Side-chain swaps in a minibinder against the Leptospira ATP synthase epsilon chain

The starting design was a 73-residue minibinder that laid two helices and an N-terminal loop against a largely beta-strand surface of its target, the ATP synthase epsilon chain from an unclassified Leptospira. All structures and binding effects here were computed, so they are plausible estimates rather than measurements.

Target sequence: MSEATNVKTLKLSILSPERNLFTGEASSVIVPGEVGSFGIYPNHAPLIASMDVGIIQIRLLDGETIKMVVDGGFVEVKNGYVNILADSADTIDTIDAKVVEAKLAEISKEPASSHKVKEIKKAKTRILLKQN

Starting binder sequence: SSVDIPVSPSEQKEAVVEAIESIGKTILERLKKAVAAGEDGKKKVKKLIKLLKKFIKMSERDLKIADKRVAKQ

Here is the predicted structure of the unmutated complex.
């Protein structure tokens, strides 16, 4: 039995209360931290941070990427594991652009508030993901 | 591709609880280290307390959501 460990990977888990969004190996992941997006690589030091609304980008071992929107949450890096707990999330397949654009139009009519600002960011981030 | 298949509401709740426990333990370990650093750790202590408060709020919301999904089972 060979324990070949020269290829460095992350063991990545992305969860929301409704879904297991990703479980598997990745070469890196980019997360939307509150002060900006940052990348996590296999030798990353232990970390705990909160996330803002933004896009997670997973780079798979074959070079392919997976993207999803998260509506805040937490990221933990520990012992080669990355655990992400998202408040809610969407992938390209779960986003209906017409529904999101209609929601954005309705939100834009609301009085200014911190709630409105966050809801606009959620909608615009989903539109951005669909365009890319 | 590694996008996972949805698991049962009960299994998803257990995974969420495990993630909450792991993240909470890490915050507490980092807080203990920052407190031990005395004056040099004061800025980190303030940051970690703010992070912990936000974590508690989100964890409560996540558990309520998970509980609702189990109840619909």
């Amino acid at each position: 039995m060979s324990e070949a460990t020269n290829v460095k990977t992350l063991k990545l888990s992305i969860l929301s209360p409704e879904r297991n969004l990703f479980t598997g190996e990745a070469s890196s992941v980019i997360v939307p931290g509150e002060v900006g997006s940052f990348g996590i690589y296999p030798n990353h030091a232990p970390l705990i941070a909160s996330m803002d609304v933004g896009i997670i980008q997973i780079r798979l071992l074959d070079g392919e990427t997976i993207k999803m929107v998260v509506d805040g949450g937490f990221v933990e890096v520990k012992n080669g594991y990355v655990n992400i707990l998202a408040d809610s999330a969407d992938t390209i397949d779960t986003i209906d652009a017409k529904v999101v654009e209609a929601k954005l139009a309705e939100i834009s009519k609301e009085p200014a508030s911190s709630h409105k600002v966050k809801e606009i960011k959620k909608a615009k981030t989903r539109i951005l993901l669909k365009q890319n | 591709s590694s996008v996972d298949i949805p698991v049962s509401p009960s299994e998803q709740k257990e995974a969420v609880v495990e993630a909450i426990e792991s993240i909470g333990k890490t915050i507490l370990e980092r807080l203990k280290k920052a407190v031990a650093a005395g004056e040099d750790g004061k800025k980190k202590v303030k940051k970690l307390i703010k992070l912990l408060k936000k974590f508690i709020k989100m964890s409560e919301r996540d558990l309520k959501i998970a509980d609702k999904r189990v109840a619909k089972q």

The binder's first helix ran from Gln12, hydrogen-bonded to the backbone of target Ser16, Arg19 and Asn20, past Ile23 on target Ile48, Glu76 and Leu85, to Ile27 and Arg30 on target Ile48. Its second helix gathered Leu51, Phe55 and Met58 around target Phe74, paired Lys54 with target Glu34, and brought Ile65 and Arg69 to the target's Pro17–Glu18 loop. Every swap below was made in the binder, on the running best at the time.

1. The first mutant combined p.Ile20Leu with p.Glu29Val, and the modelled interaction became much weaker. Both positions lay on the first helix, where Ile20 had only grazed target Leu85 and Glu29 had hardly reached target Lys78. The mutant could not be placed reliably, leaving no contacts to interpret and no way to divide the blame. The starting design stayed.

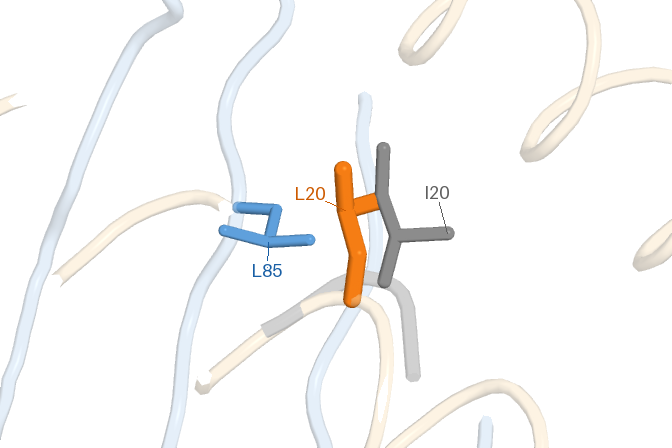
The p.Ile20Leu swap beside target Leu85, with the old side chain gray, the new one orange and target residues blue, as in all close-ups. These views use one predicted model apiece and draw its polar contacts as dashes; the text counts only contacts that most of the models share.

2. With p.Ala19Met, the modelled interaction grew stronger. Alanine on the first helix had scarcely reached target Leu15 and Leu85, whereas methionine lay across target Ser13, Leu15, Asn83, Ile84 and Leu85. A larger nonpolar side chain probably covered strand surface that a methyl group had left open. Although binder Arg30 lost its packing against target Ile48, this mutant became the running best.

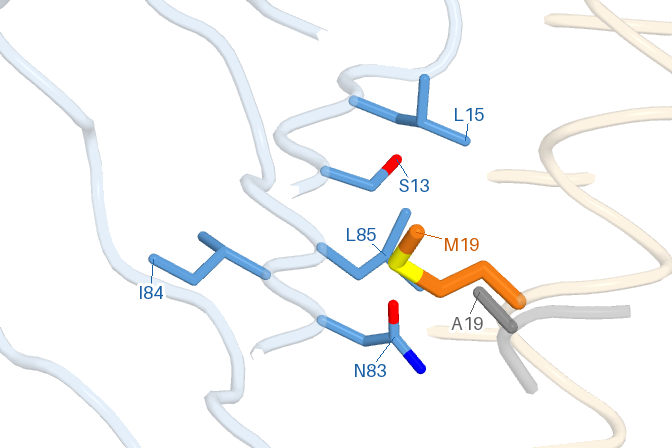
The p.Ala19Met swap with target Ser13, Leu15, Asn83, Ile84 and Leu85.

3. Tried alone, p.Ile20Leu weakened the modelled interaction sharply and was dropped. Either side chain rested on target Leu85, so the local contact did not explain the loss. Elsewhere, binder Arg30 gained contacts with target Ile48 and binder Leu48 met target Ala49, but the second helix lost its Lys54 salt bridge and some packing by Leu51 and Met58. Moving the side chain's branch point may have altered how the two helices sat together.

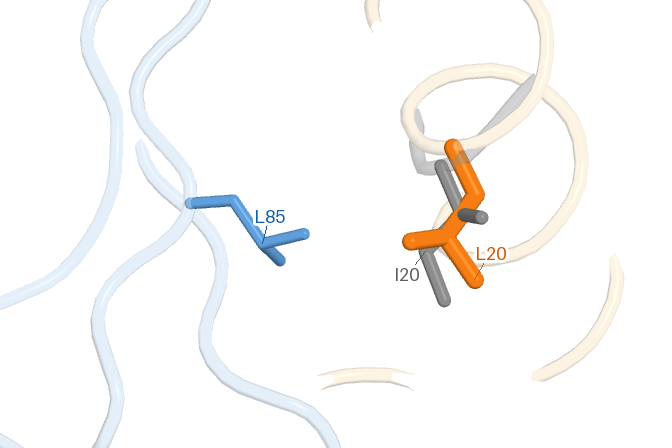
The p.Ile20Leu swap next to target Leu85.

4. Pairing p.Val16Thr with p.Ile23Phe left the modelled interaction far weaker. Val16 had skirted the target's Leu15–Pro17 stretch and Leu85, and the more polar threonine kept no consistent contact. Phe23 retained isoleucine's partners, target Ile48, Phe74 and Glu76, and added Val75 and Leu85. However, the binder shifted and its Met19 left target Ser13. The ring may have needed more room than was available, though the threonine could also have been responsible. Neither swap was kept.

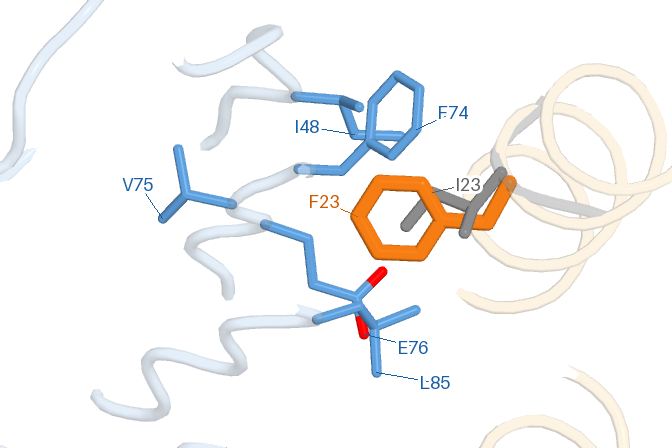
The p.Ile23Phe swap among target Ile48, Phe74, Val75, Glu76 and Leu85, with the old binder superposed on the new pose.

5. After p.Ile65Tyr, the modelled interaction was much weaker, and the running best stood. Ile65, toward the end of the second helix, had nestled against target Pro17 and Glu18. With tyrosine there, no dependable binding arrangement emerged. A long, rigid ring may not fit against this loop, but no contacts were available to confirm that.

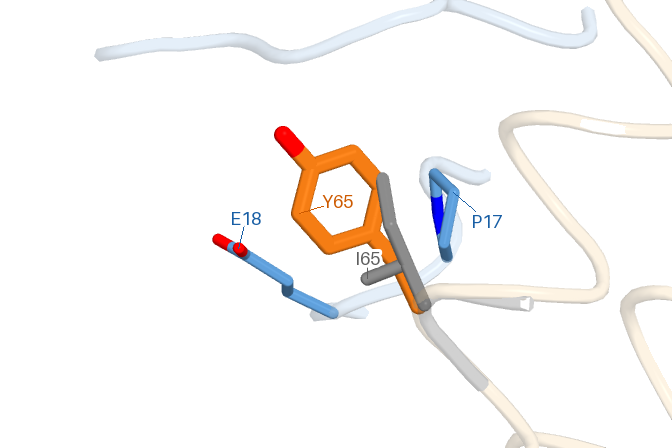
The p.Ile65Tyr swap by target Pro17 and Glu18, with the mutant superposed on the earlier design's pose.

6. Together, p.Gln12Ala and p.Leu51Val made the modelled interaction weaker. Ala12 gave up glutamine's hydrogen bonds to the target backbone and only brushed target Pro17 and Glu18. Val51 held on to target Phe74 but no longer reached Ile48 or Ser50, and binder Arg69 lost its hydrogen bond to target Glu18. Both swaps shortened an interface side chain, so either could have cost useful coverage. The pair was set aside.

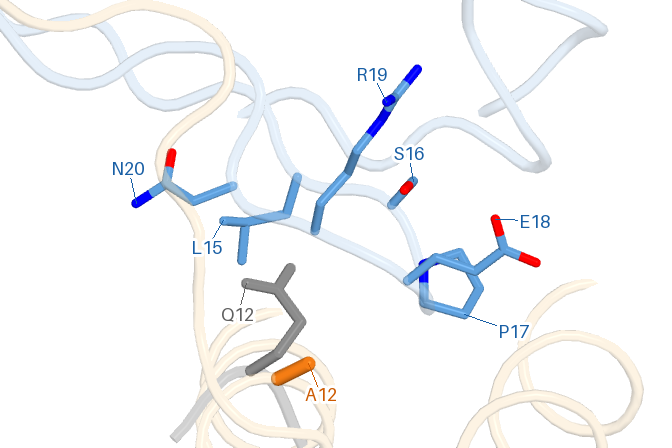
The p.Gln12Ala swap beside target Leu15 through Asn20.

7. The modelled interaction was essentially unchanged by p.Asp4Met with p.Arg69Lys. In the N-terminal loop, where aspartate had made little contact, Met4 leaned on target Arg19 and formed main-chain hydrogen bonds with target Asn20 and Leu21. At the binder's other end, Lys69 lost arginine's packing and hydrogen bond at target Glu18. A gain may have offset a loss, or neither mattered much. The running best did not change.

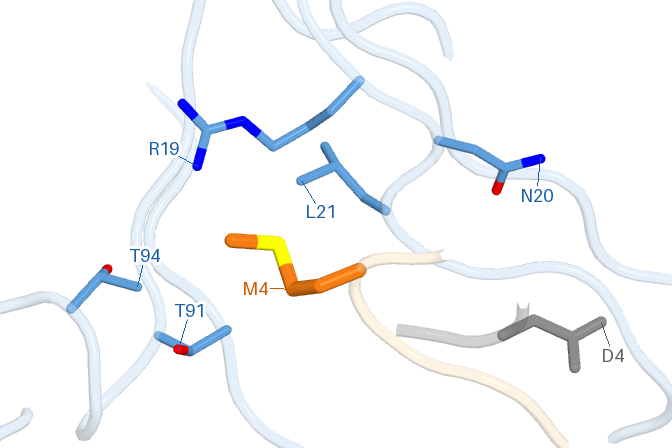
The p.Asp4Met swap near target Arg19, Asn20 and Leu21, with the old binder superposed on the new pose.

8. Introducing p.Val3Phe and p.Ala15Leu strengthened the modelled interaction. Val3 had by then only skimmed target Asn20 and Leu21, but phenylalanine settled on target Ile66, Met68 and Thr91, a mostly nonpolar patch that should suit an aromatic ring. Binder Leu15 made firm contact with the target's own Leu15, which alanine had hardly reached. Binder Ser22 also gained a hydrogen bond to target Lys78. This mutant could not separate the two swaps, and both entered the running best.

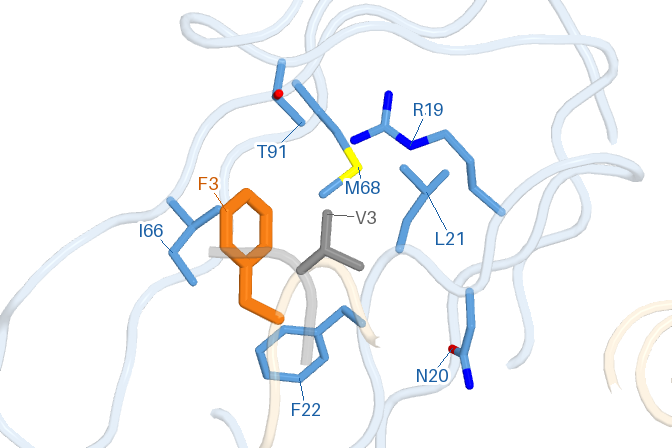
The p.Val3Phe swap with target Ile66, Met68, Thr91 and Arg19 through Phe22.

9. Next came p.Ser2Asn and p.Ala66Leu, which left the modelled interaction about where it was. Asn2 preserved serine's main-chain hydrogen bond to target Thr23 and added packing on target Phe22 and Thr23. Binder Leu66 reached target Pro17 more fully than alanine had, while binder Ile20 came off target Leu85. Extra contact at these outlying positions apparently offered little net benefit, and neither swap was retained.

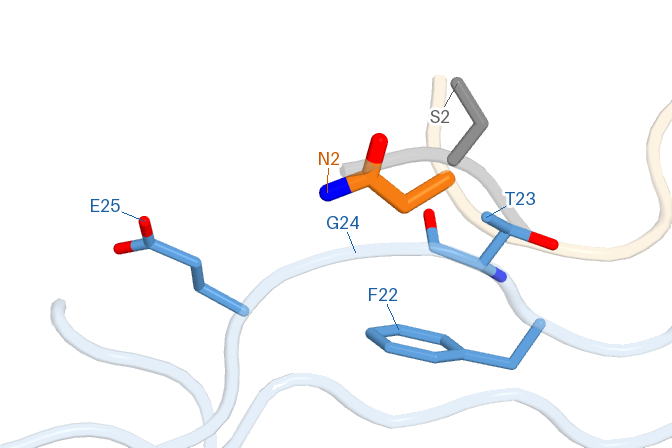
The p.Ser2Asn swap alongside target Phe22, Thr23, Gly24 and Glu25.

10. A stronger modelled interaction followed p.Gln12Leu with p.Asp62Ser. Leu12 traded glutamine's hydrogen bonds for packing along target Pro17 through Asn20, and binder Val7 and Val16 picked up target Asn20 and Leu15, respectively. Ser62 stayed on target Pro17 but removed a negative charge that had sat close to target Asp87. Better nonpolar coverage, relief of repulsion or both could account for the gain. This mutant became the running best.

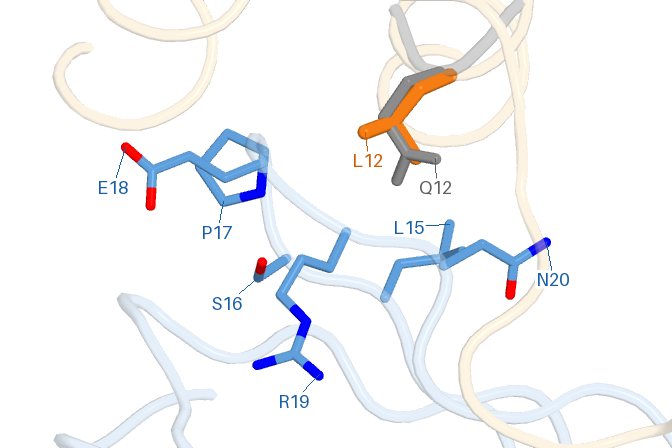
The p.Gln12Leu swap against target Leu15 through Asn20.

11. The single swap p.Leu12Arg made the modelled interaction weaker, so leucine stayed. Arginine still lay on target Pro17, Glu18 and Arg19, but not on Asn20. The binder's loop also let go of target Asn20, losing the packing of Ile5 and Val7 and a main-chain hydrogen bond from Ile5. A long, charged side chain beside target Arg19 perhaps supported that loop less well than a compact hydrophobic one.

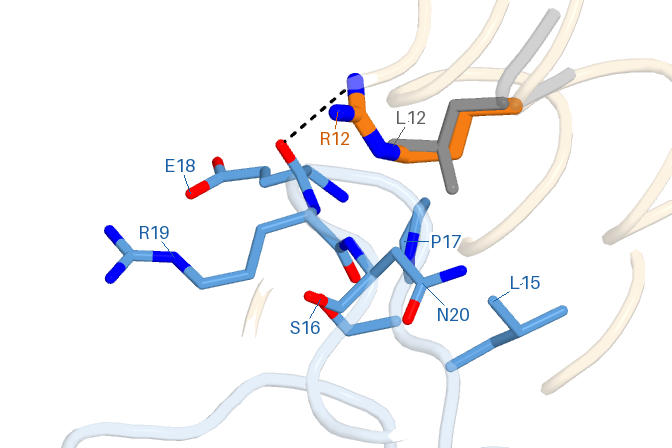
The p.Leu12Arg swap with target Leu15 through Asn20.

12. Combining p.Leu15Glu and p.Ser62Thr made no appreciable difference to the modelled interaction. Glu15 exchanged packing on target Leu15 for a hydrogen bond to target Asn20. Thr62, small and uncharged like serine, remained on target Pro17, although binder Ile65 lost touch with target Glu18. Both positions seemed to have some latitude, and the running best was left as it was.

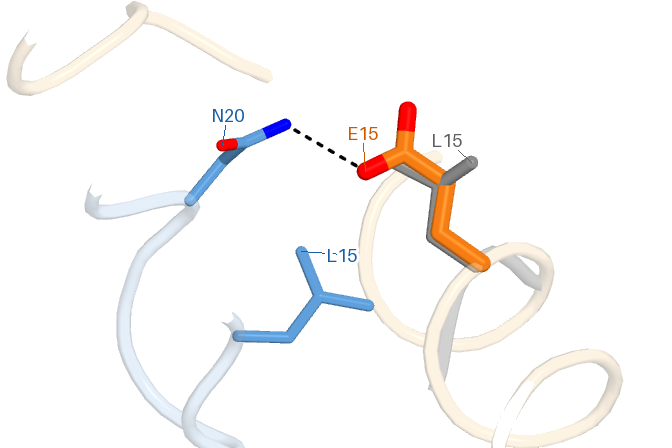
The p.Leu15Glu swap near target Leu15 and Asn20.

13. Reverting one position with p.Leu15Ala also left the modelled interaction about the same. Contact with target Leu15 dwindled to almost nothing, at no evident cost. That suggested Phe3 had supplied most of the gain in mutant 8, though the design had changed since then. Leucine remained in the running best.

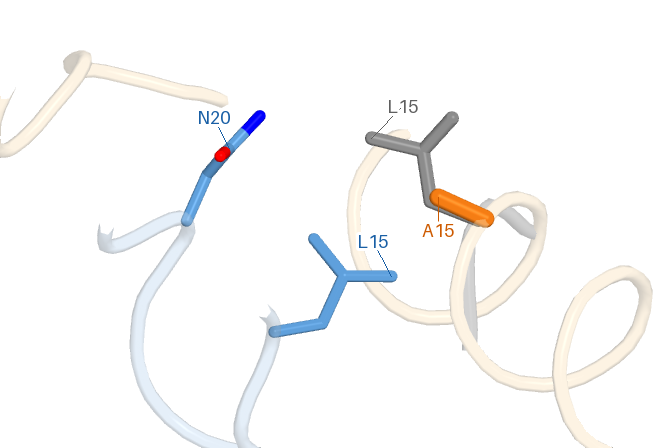
The p.Leu15Ala swap facing target Leu15 and Asn20.

14. With p.Met19Val, the modelled interaction held roughly steady. Valine kept only target Leu15 from methionine's broad footprint, while binder Ile23 gained target Ile48 and binder Val16 lost target Leu15. Methionine's full reach thus seemed dispensable in this design, and modest nonpolar bulk beyond alanine may have been enough. Met19 was nevertheless retained.

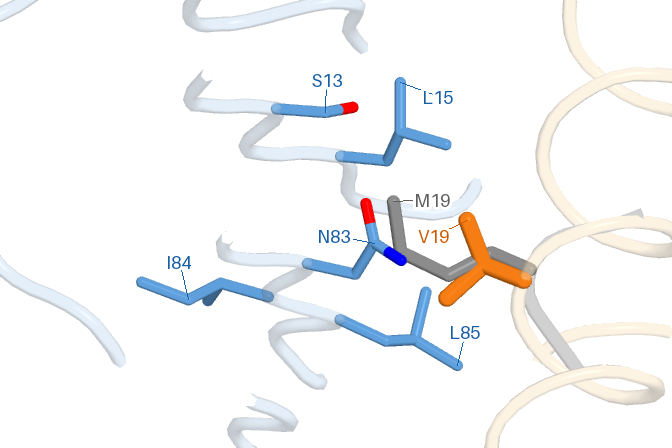
The p.Met19Val swap over target Ser13, Leu15, Asn83, Ile84 and Leu85.

15. When p.Leu12Arg was joined by p.Leu51Gln, the modelled interaction weakened greatly. Arg12 now hydrogen-bonded to target Asn20 and the Glu18 backbone, but binder Ile5 and Val7 again lost their packing on target Asn20. Gln51 stayed on target Phe74 and replaced leucine's packing on target Ile48 and Ser50 with a hydrogen bond to the Ile48 backbone. Since arginine alone had done less harm, a polar amide in this hydrophobic cluster probably added to the loss. Both swaps were discarded.

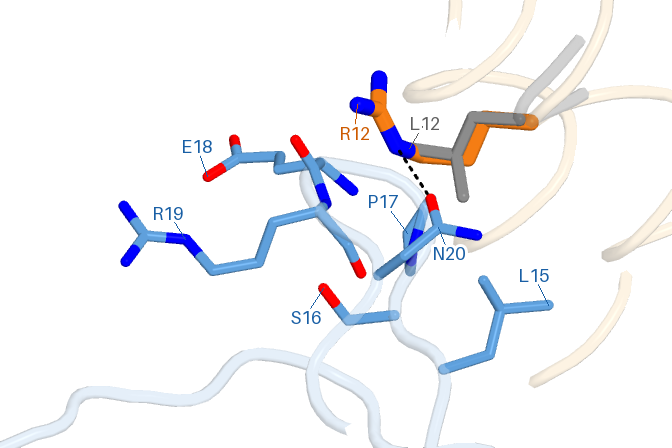
The p.Leu12Arg swap, from the double mutant, beside target Leu15 through Asn20.

16. The modelled interaction became weaker with p.Met19Trp, which was not adopted. Tryptophan touched all of methionine's partners plus target Ile14, and binder Val16 moved from target Leu15 to Leu85. The contacts alone did not account for the decline. Given that valine had been tolerated, the rigid indole was plausibly too bulky to sit comfortably between helix and sheet.

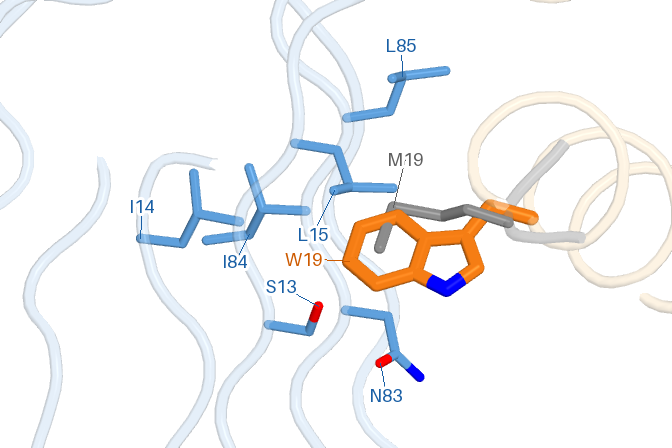
The p.Met19Trp swap with target Ser13, Ile14, Leu15, Asn83, Ile84 and Leu85.

17. A far weaker modelled interaction resulted from p.Phe55Asp. Phe55 had pressed against target Phe74 from the middle of the second helix, and without it the binder found no convincing position. Replacing an aromatic contact with a short, charged side chain that is costly to bury was the likely cause. The running best kept its phenylalanine.

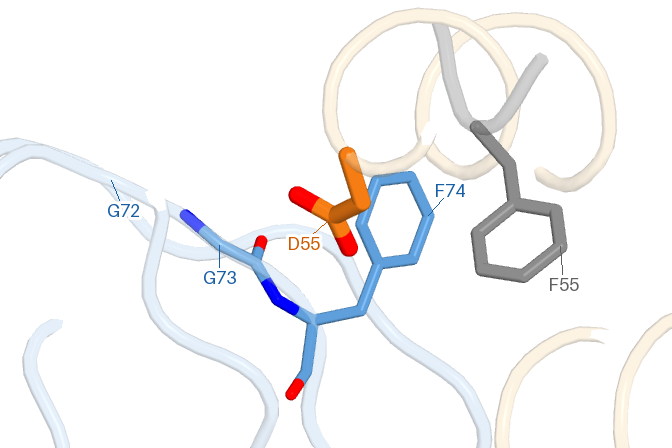
The p.Phe55Asp swap by target Gly72, Gly73 and Phe74, with the mutant superposed on the earlier design's pose.

18. The pair p.Ile27Leu and p.Arg30Lys neither strengthened nor weakened the modelled interaction noticeably. Both new side chains still rested on target Ile48, although lysine lacked arginine's hydrogen bond to the backbone of target Pro46. Binder Ile23 gained contact with target Ile48 as binder Leu51 lost it. Keeping that residue covered may have mattered more than which side chains covered it. The swaps were not carried forward.

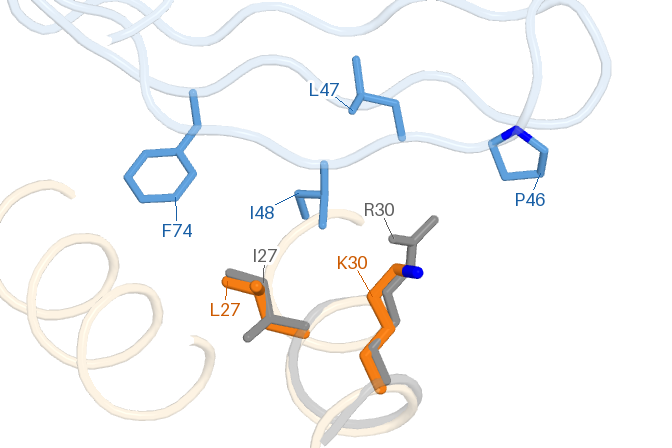
The p.Ile27Leu and p.Arg30Lys swaps with target Pro46, Leu47, Ile48 and Phe74.

19. With p.Ile23Leu and p.Ala66Gly, the modelled interaction was substantially weaker. Leu23 added target Ile48 and Leu85 to isoleucine's contacts with Phe74 and Glu76, while Gly66 lost alanine's faint touch on target Pro17. The second helix gained packing elsewhere, but Leu51 left target Ile48 and Lys54 lost its salt bridge. Leucine may have rearranged the central packing, or glycine may have loosened the helix; this mutant could not distinguish them. Neither was kept.

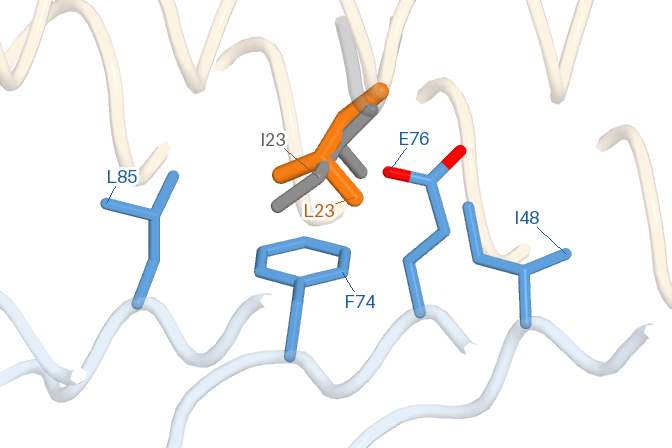
The p.Ile23Leu swap among target Ile48, Phe74, Glu76 and Leu85.

The best design overall was mutant 10, which carried p.Val3Phe, p.Gln12Leu, p.Ala15Leu, p.Ala19Met and p.Asp62Ser. Its modelled interaction was far stronger than that of the starting design, and its interface was predicted with confidence.

Final binder sequence: SSFDIPVSPSELKELVVEMIESIGKTILERLKKAVAAGEDGKKKVKKLIKLLKKFIKMSERSLKIADKRVAKQ

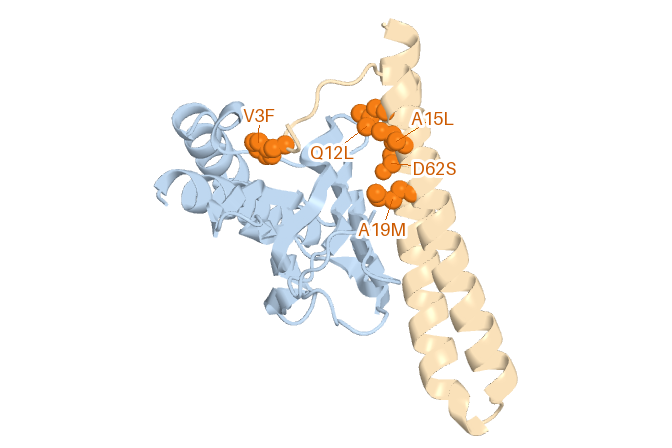
The whole final complex, with the target pale blue, the binder pale orange and side chains that differ from the start as orange spheres.

For this target, the predictions favored hydrophobic side chains of well-matched size over Ile48, Phe74, Leu85 and Leu15. On the binder, that meant Phe55 and Leu51 against target Phe74, with Met58 alongside, isoleucine at 20 and 23, and methionine or valine at 19. Evidence for positions 23 and 51 came only from paired swaps. Toward the edges, the predictions favored Phe3 on target Ile66 and Met68, Leu12 and Ile65 on the target loop around Pro17, and probably a small neutral residue at 62, near target Asp87. Polar contacts framed this surface, with binder Ser22 and Thr26 bonded to target Glu76, Lys54 to target Glu34 and Arg61 to target Asp87, though none was tested directly. Binder position 15 was permissive, and 27 and 30 accepted similar side chains together.

The predictions argued against large rings at binder positions 19 and 65 and possibly 23, charged or polar replacements facing target Phe74, arginine at 12, and even the seemingly mild change to leucine at 20. They rewarded side chains that appeared to fit the existing arrangement, and touching more target residues was no guarantee of a stronger modelled interaction.